Side-chain swaps in a nanobody against a bacterial endonuclease

A protein surface that mixes greasy and charged side chains poses an awkward chemical problem. Covering its nonpolar groups releases ordered water, but covering its polar groups takes away water that the binder must repay with well-placed hydrogen bonds or opposite charges. Here the surface belonged to an endonuclease from the Bacteroidota/Chlorobiota group, possibly a single domain of it, and the binder was a nanobody with three variable loops, CDR1 to CDR3.

The target sequence: MAEKHYVYVLKSEVDGRLYKGMTQNLELRLSQHNGGKVKSTKGYMPWVLVYHEIFETRQEARLREKYLKSGAGREFLKDILAA

The starting nanobody: QVQLQESGGGLVQAGGSLRLSCAASGSLFRDSEMGWYRQAPGKLRELVAAISSSGSTGYADSVKGRFTISRDNAKNTVYLQMNSLKAEDTAVYYCNAVSKEGPGGMQYWGQGTQVTVSS

Backbone model:
Amino acid sequence: MAEKHYVYVLKSEVDGRLYKGMTQNLELRLSQHNGGKVKSTKGYMPWVLVYHEIFETRQEARLREKYLKSGAGREFLKDILAA
Amino acid sequence: QVQLQESGGGLVQAGGSLRLSCAASGSLFRDSEMGWYRQAPGKLRELVAAISSSGSTGYADSVKGRFTISRDNAKNTVYLQMNSLKAEDTAVYYCNAVSKEGPGGMQYWGQGTQVTVSS
Repeated sequence: MAEKHYVYVLKSEVDGRLYKGMTQNLELRLSQHNGGKVKSTKGYMPWVLVYHEIFETRQEARLREKYLKSGAGREFLKDILAA
Repeated sequence: QVQLQESGGGLVQAGGSLRLSCAASGSLFRDSEMGWYRQAPGKLRELVAAISSSGSTGYADSVKGRFTISRDNAKNTVYLQMNSLKAEDTAVYYCNAVSKEGPGGMQYWGQGTQVTVSS
């Protein structure tokens, strides 16, 4: 049974940094970040969801997440979020 | 709406070269990320190369140094130059566009073009 796999981008309201991750439940994951339950992001709460993409498979989502963490992916996000 | 049309696929000998083109129609090409994916029989579709609206590129490790993605915004066209082709490059190649529509990235896909690399 196909499940939705999200690649998402959060922006810190503290300093504007971006966090990129993947999840099957976007609302739950955002609440975990903003509830201080994620070690890597709790120091920069609160976080706002600024972008996401949906994939049919975990593998597709993982490959896209890797791309968005690359230099080219950073430039893509800079361009699309400025719009 | 973005509509994508691939061309340039075909049969090529190993070590050879092929250039794929993808013509985009619609109003969002200049602001979209463009990319090429491929799918071989029995495998999941994988990213091959992507190019941002500002021209920054990314490549799968398996094609680095052999493939080059480029875009011509005046012609609304993205290209994939494929050199030093190998049998494992045999796949259907799909053009992809990602544009921001609201809070999400909307993906658009072409119908695909077959690339077959023979020994």

All structures and outcomes here were computed, and none came from measuring an affinity. Residues are numbered sequentially along each chain, without an antibody numbering scheme, and every swap was in the binder. Each mutant was made from the running best and compared with it. The starting design, which filled that role at first, could not be placed on the target with confidence.

Mutant 1. Versus the running best, Gly58Asp was predicted to bind worse. The swap put a carboxylate into CDR2 where there had been no side chain. Neither the glycine nor the aspartate version had a trustworthy position on the target, so there were no contacts from which to draw an explanation. Gly58 stayed.

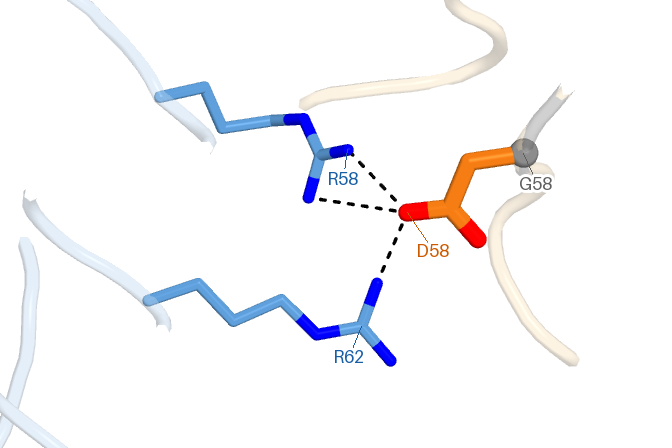
Gly58Asp with target Arg58 and Arg62, the old binder laid onto the new pose; in the close-ups the old side chain is gray, the new one orange and the target's residues blue. In every panel, a dashed line is a polar contact in that particular model; the description keeps to bonds found in a majority of the models.

Mutant 2. Next came Gly104Gln, in CDR3, and predicted binding improved greatly. The nanobody now settled into a definite pose, with Gln104 lying against His52 and Ile54 on a strand of the target. Glutamine has methylene groups that can cover such side chains and an amide tip that is comfortable near water. Replacing glycine also restricts the backbone, so both added packing and a less floppy loop may have contributed. This mutant became the running best.

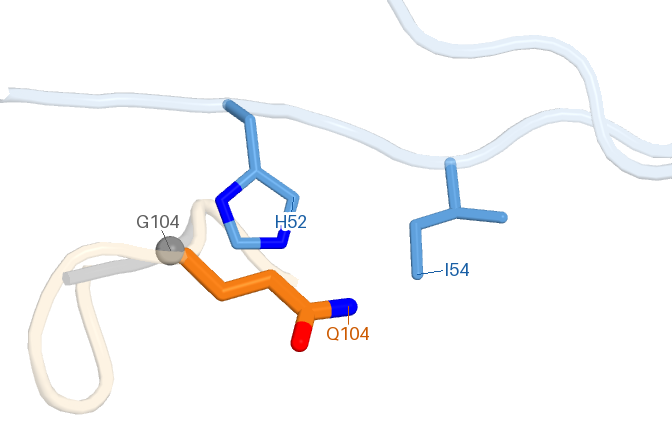
Gly104Gln with target His52 and Ile54.

Mutant 3. I'd call Gly105His a clear loser, with far worse predicted binding. Gly105 of CDR3 had made a backbone-to-backbone hydrogen bond with target His52, the kind of bond that joins neighboring strands in a sheet. With histidine there, the complex no longer had a reliable pose. Glycine can adopt backbone angles and fit into gaps that other residues cannot, and either property might have been needed for so close an approach. The swap was dropped.

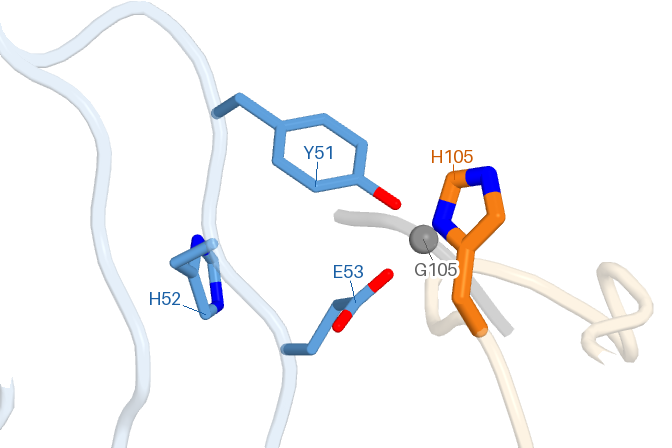
Gly105His with target Tyr51, His52 and Glu53.

Mutant 4. Compared with the running best, Pro103Ile was expected to bind better. Pro103, also in CDR3, had offered a backbone hydrogen bond to target His52. Isoleucine kept that bond and added packing against the target's Leu49, Val50 and His52. Its branched hydrocarbon side chain suits both an extended backbone and nonpolar neighbors, so the likely gain was more buried greasy surface with the backbone pairing intact. Ile103 was carried forward.

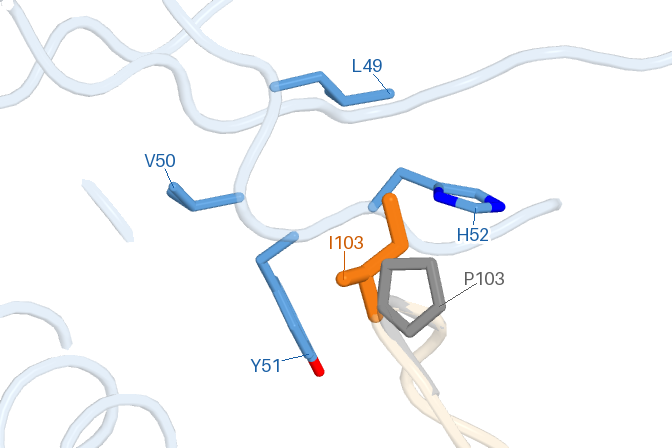
Pro103Ile with target Leu49, Val50, Tyr51 and His52.

Mutant 5. With Lys100Phe + Ile103Leu, both in CDR3, modelled binding worsened sharply. Lys100 had rested on target Tyr51 and Ile80, and phenylalanine touched these and target Phe76 as well. Leu103 kept the backbone bond to target His52 and the packing on Val50, but its side chain no longer lay against Leu49 or His52. Elsewhere, binder Tyr37 picked up target Leu63. With contacts both gained and lost, this mutant alone could not say which swap did the harm, and neither was kept.

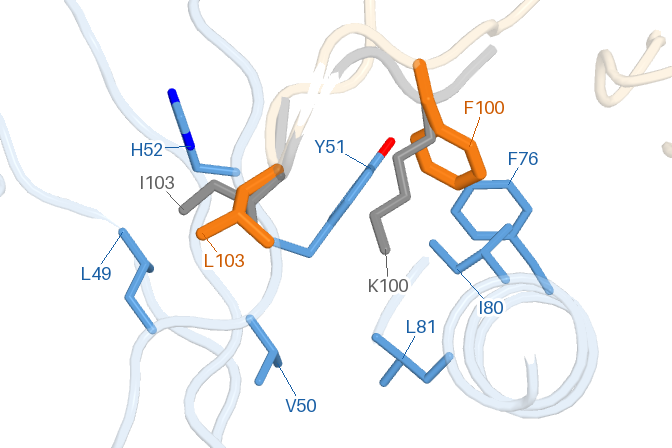
Lys100Phe + Ile103Leu with target Leu49, Val50, Tyr51, His52, Phe76 and Ile80.

Mutant 6. I'd count Glu33Asp as a loss for predicted binding. In CDR1, Glu33 had formed a salt bridge with target Arg64, hydrogen-bonded to Tyr67 and packed against Tyr67 and Phe76. Aspartate, one methylene shorter, did all the same things. Nearby, binder Ser52 came to touch target Phe76, and its hydrogen bond to target Asp79 passed to binder Ser53. The shorter reach may have pulled the loops into a less comfortable fit, but the contacts did not clearly account for the decline. Glu33 remained.

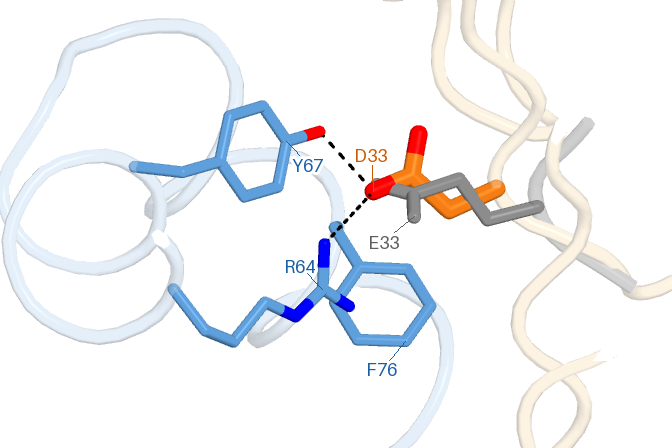
Glu33Asp with target Arg64, Tyr67 and Phe76.

Mutant 7. Against the running best, Ser52Thr was predicted to bind better. Ser52 of CDR2 had hydrogen-bonded to Asp79 on a helix of the target. Threonine preserved that bond and also packed against target Glu75 and Phe76. It is serine with an added methyl group, which seems to have suited a spot where a carboxylate lay beside an aromatic ring: the hydroxyl served one and the extra carbon covered the other. Thr52 joined the running best.

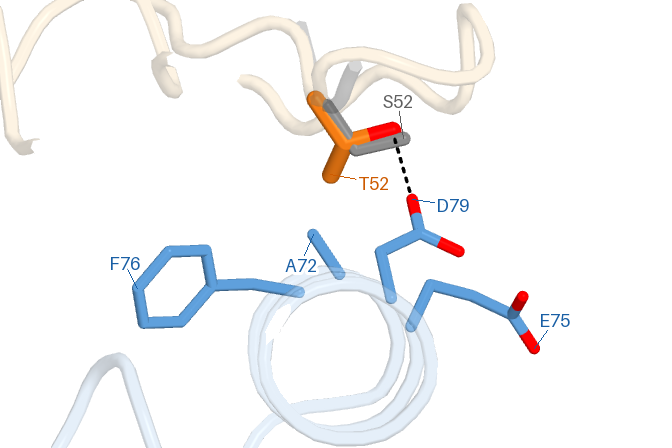
Ser52Thr with target Ala72, Glu75, Phe76 and Asp79.

Mutant 8. The next pair was Ser32Arg + Ser53Arg, and computed binding worsened. Position 32, in CDR1, made no lasting contact with the target as either residue. In CDR2, Ser53 had only grazed target Asp79, whereas Arg53 packed against it, formed a salt bridge and hydrogen-bonded to its backbone. Binder Val98 also gained contact with target Phe76. In exchange, binder Thr52 lost its bond to target Asp79, binder Lys100 lost a bond to the backbone of target Ile80, and binder Gln107 left target Phe55. An attractive new salt bridge did not guarantee a net gain, and the pair was set aside.

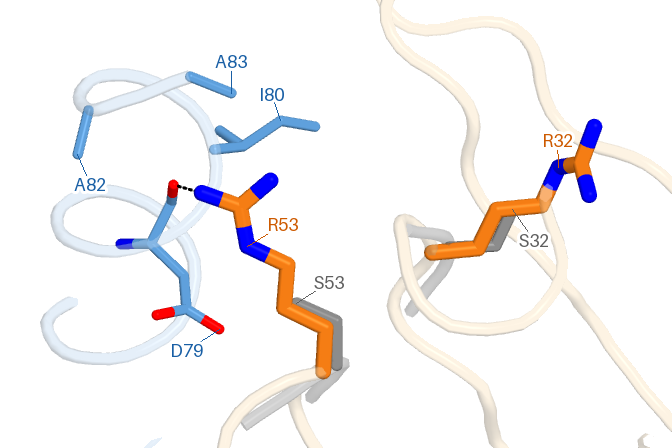
Ser32Arg + Ser53Arg with target Asp79, Ile80, Ala82 and Ala83.

Mutant 9. I'd call Ser32Arg on its own a loser for predicted binding. Like the serine, the arginine found no steady partner on the target. Binder Val98 again gained target Phe76, and binder Lys100 again lost its bond to the backbone of target Ile80, which hinted at an indirect effect on how the loops sat. This swap could therefore have accounted for the previous decline, leaving the worth of Arg53 open. Ser32 was retained.

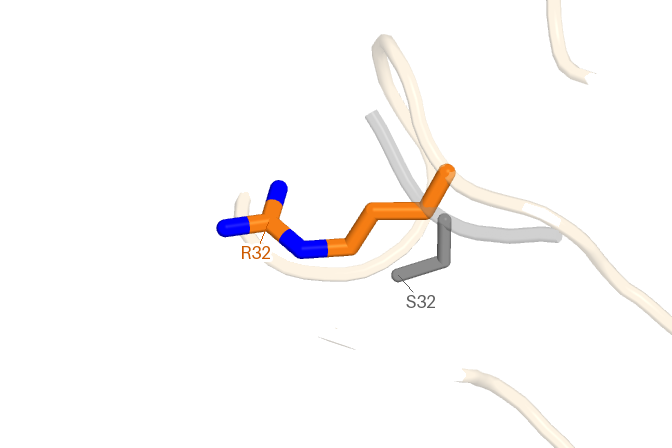
Ser32Arg, with no target residue close enough to be drawn.

Mutant 10. Relative to the running best, Ser54Asp was expected to bind worse. Ser54 of CDR2 had hydrogen-bonded to target Asp79. Aspartate replaced that hydroxyl with a negative charge close to the target's Glu75 and Asp79, and binder Ser53 took over from binder Thr52 in bonding to Asp79. An ionized carboxylate cannot donate a hydrogen bond and repels other carboxylates, so the swap plausibly paid both penalties. It was discarded.

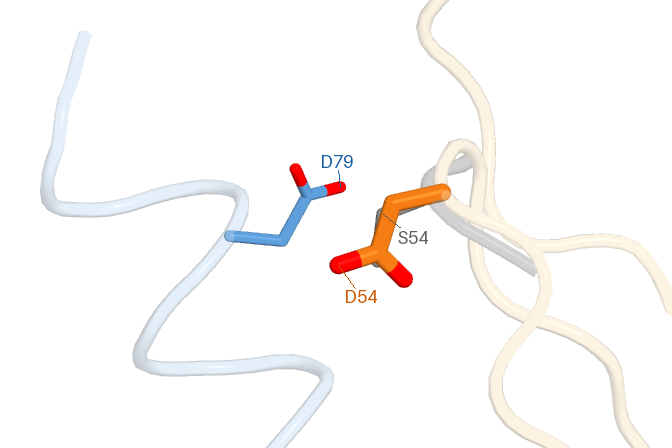
Ser54Asp with target Asp79.

Mutant 11. When Ile103Leu was tried alone, predicted binding held about level. As before, leucine kept the backbone bond to target His52 and the packing on Val50 while giving up side-chain contact with Leu49 and His52. Binder Lys100 also lost its bond to the backbone of target Ile80. Either aliphatic isomer apparently sufficed here. That pointed to Phe100, alone or in combination with leucine, as the trouble in mutant 5, although that mutant had also lacked Thr52. The running best kept Ile103.

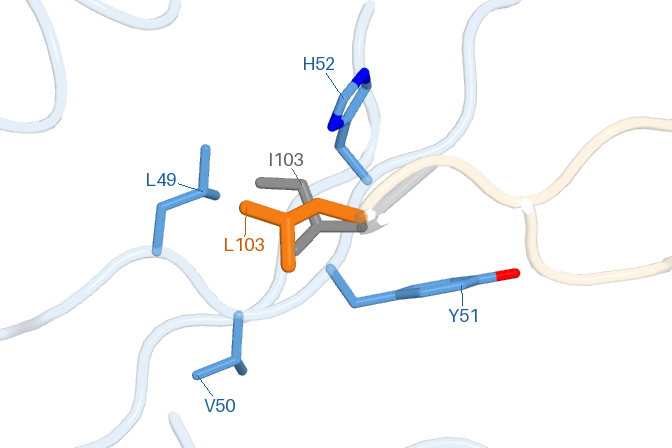
Ile103Leu with target Leu49, Val50, Tyr51 and His52.

Mutant 12. I'd mark Ser54Tyr as a loss for modelled binding. Tyrosine packed against target Asp79 but did not reproduce the serine's hydrogen bond to it. Although both residues carry a hydroxyl, tyrosine holds it at the far end of a rigid ring, probably too far out for this partner. Taken with the aspartate result, this suggested that the position preferred a small hydrogen-bond donor. Ser54 stayed.

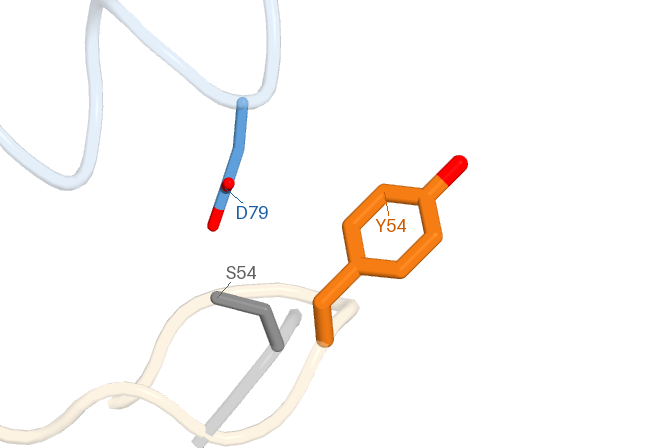
Ser54Tyr with target Asp79.

Mutant 13. Versus the running best, Lys100Val + Glu101Arg was predicted to bind about equally well. Lys100 had packed on target Ile80 and hydrogen-bonded to its backbone. Valine gave up the bond but packed on both Ile80 and Tyr51 of the target, and binder Tyr37 gained target Leu63. The neighboring CDR3 position, 101, had no persistent target contact with either charge. Aliphatic packing may have been enough at position 100, though the two swaps could have offset each other. Neither was carried forward.

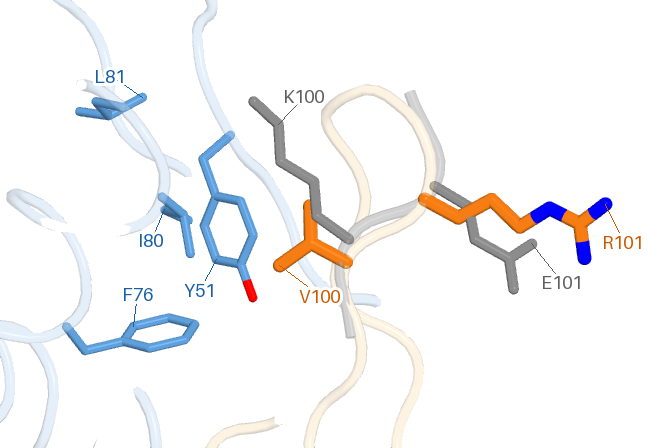
Lys100Val + Glu101Arg with target Tyr51, Phe76, Ile80 and Leu81.

Mutant 14. For Gly105Asp, computed binding worsened greatly. The glycine's backbone bond to target His52 gave way to a complex with no dependable pose. Repulsion from nearby target Glu53 was conceivable, but histidine had done similar damage without a negative charge. The simpler inference from both mutants was that this position had little tolerance for a side chain. Gly105 was kept.

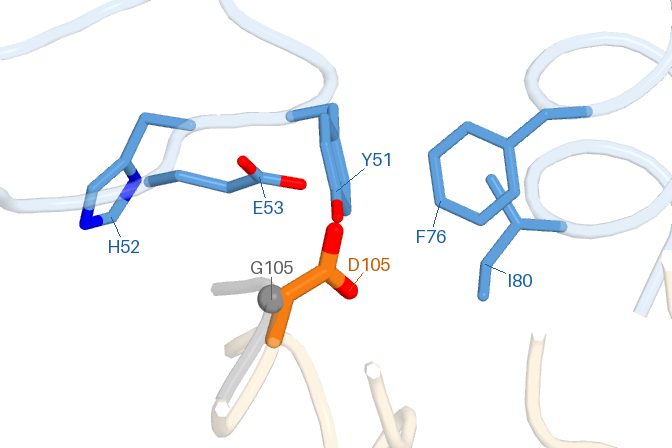
Gly105Asp, laid onto the earlier design's pose, with target Tyr51, His52, Glu53, Phe76 and Ile80.

Mutant 15. I'd call Glu33Trp a loser for expected binding. Tryptophan still hydrogen-bonded to target Tyr67 and packed on Tyr67 and Phe76, but it could not replace the glutamate's salt bridge to target Arg64. That loss may have mattered, yet aspartate had kept the bridge and also fared worse. Glutamate's combination of length and charge seemed to fit better than either alternative, and it stayed.

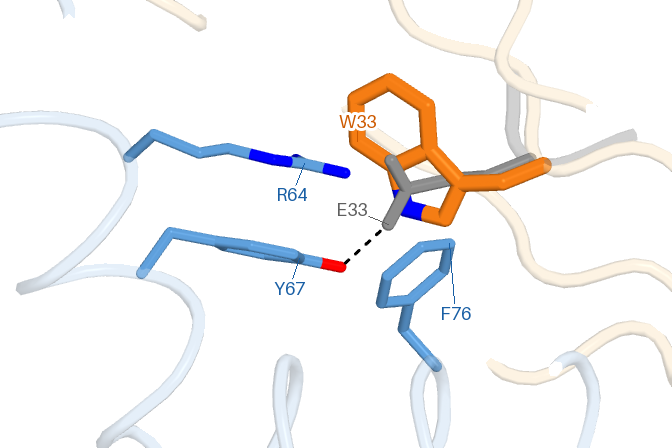
Glu33Trp with target Arg64, Tyr67 and Phe76.

Mutant 16. Set against the running best, Ser53Arg + Gln107Phe was predicted to bind better. Where Ser53 had hardly reached target Asp79, arginine made a salt bridge, packing contact and hydrogen bonds involving the backbone of each residue. In CDR3, Gln107 had hydrogen-bonded to target Glu53 and touched Phe55. Phenylalanine gave up the bond and lay against the target's Glu53, Phe55 and Arg64, where a ring can cover both an aromatic neighbor and the carbon stems of charged ones. Binder Leu44, Thr52 and Val98 gained packing on target Leu63, Asp79 and Phe76, respectively. Meanwhile, binder Glu33 lost its salt bridge to target Arg64, and both it and binder Ala50 stopped packing on target Tyr67. Neither swap was tested alone, so the credit belonged to the pair, which became the running best.

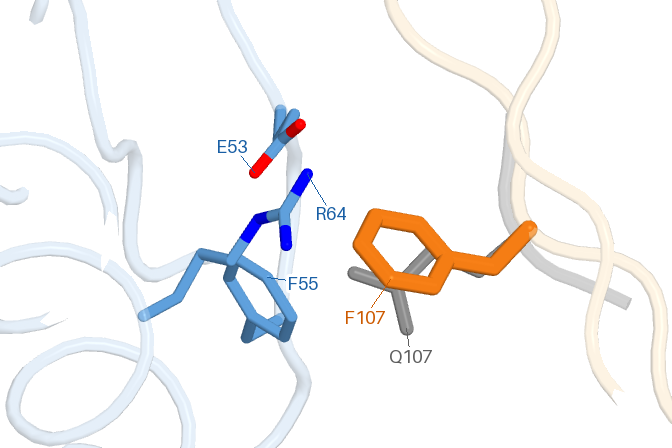
Gln107Phe with target Glu53, Phe55 and Arg64.

Mutant 17. Then came Val98Phe, in CDR3, and modelled binding worsened sharply. Val98 had packed on target Phe76. The larger ring went instead to the target's Glu53, Phe55 and Arg64, the patch that binder Phe107 had occupied in the running best, and the pose shifted. Binder Tyr37, Ala50 and Thr52 gained packing on target Leu63, Tyr67 and Phe76, respectively. However, binder Leu44 left target Leu63, while binder Thr52 lost its packing and Arg53 a backbone bond at target Asp79. The ring was probably too large for the valine's space, and the swap was rejected.

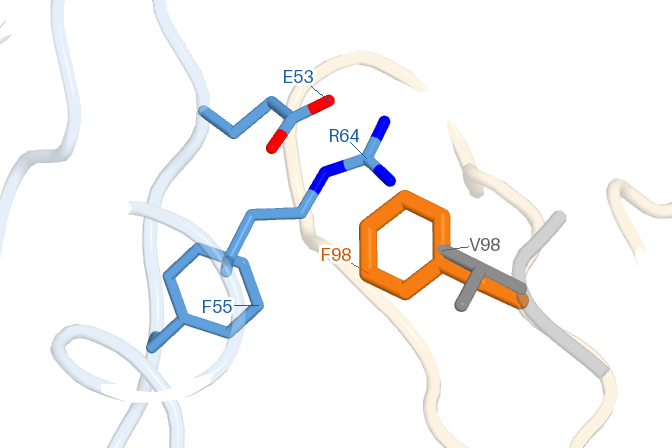
Val98Phe with target Glu53, Phe55 and Arg64, the old binder laid onto the new pose.

Mutant 18. I'd count Ser99Thr + Phe107Ser as a loss for predicted binding. Position 99 of CDR3 only brushed target Ile80, whether serine or threonine. At position 107, serine made no steady contact where phenylalanine had covered the target's Glu53, Phe55 and Arg64. Uncovering that patch was the likelier cause, although the paired swaps could not prove it. Neither was kept.

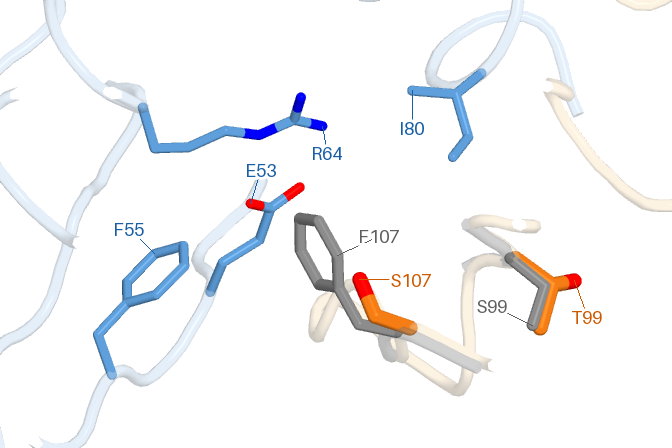
Ser99Thr + Phe107Ser with target Glu53, Phe55, Arg64 and Ile80.

Mutant 19. Versus the running best, Ala50Phe was predicted to bind far worse. Ala50 of CDR2 had made only glancing contact with target Tyr67, while phenylalanine packed against target Tyr67 and Ala72. The added contacts did not explain the drop. One possibility was that the ring crowded a space that comfortably held only a methyl group. Ala50 remained.

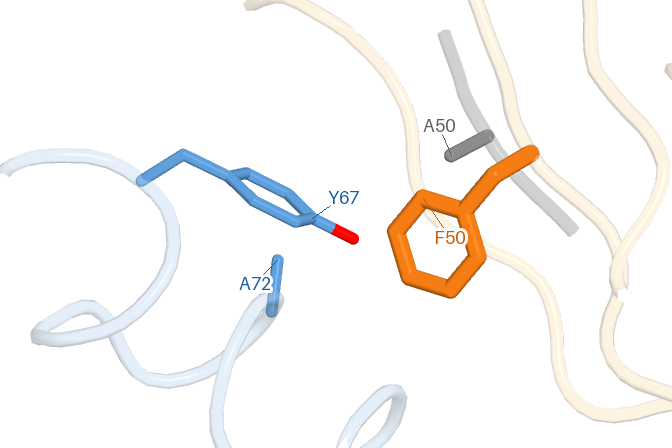
Ala50Phe with target Tyr67 and Ala72.

The best design overall was mutant 16, which carried Ser52Thr + Ser53Arg + Pro103Ile + Gly104Gln + Gln107Phe. It was predicted to bind far better than the starting nanobody, and its modelled interface was a confident one.

Its sequence: QVQLQESGGGLVQAGGSLRLSCAASGSLFRDSEMGWYRQAPGKLRELVAAITRSGSTGYADSVKGRFTISRDNAKNTVYLQMNSLKAEDTAVYYCNAVSKEGIQGMFYWGQGTQVTVSS

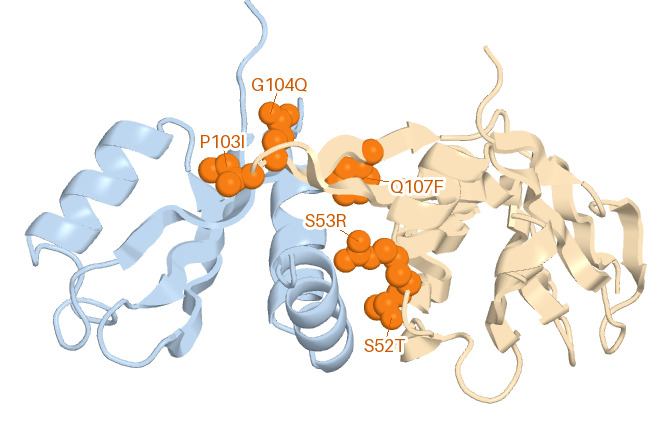
The whole final complex, with the target in pale blue, the binder in pale orange and the side chains that differ from the start as orange spheres.

What the predictions favored against this target was, first, a CDR3 that lay along its strand, with the backbones of binder positions 103 and 105 bonded to target His52. That arrangement did best with an aliphatic residue at 103 (isoleucine or leucine) against target Val50, glutamine at 104 over target His52 and Ile54, and glycine at 105. Around it, the favored design had a compact valine at 98 on target Phe76, lysine at 100 on target Tyr51 and Ile80, and phenylalanine at 107 over target Glu53, Phe55 and Arg64. Valine appeared tolerable at 100, though it was tested only as part of a pair.

On the target's helices, the predictions favored hydrogen-bond donors and positive charge around Asp79, supplied by binder Thr52, Ser54 and Arg53, the last supported only together with Phe107. Binder Glu33 was the preferred partner for target Tyr67 and Phe76, while framework Leu44 and Leu47 covered target Leu63 and Tyr67. The predictions argued against replacing binder Gly105, against an acid or a large ring at 54, against arginine at 32, and against phenylalanine at 50, 98 and probably 100. At those last three positions a ring touched more of the target, yet the designs carrying it were predicted to bind far worse.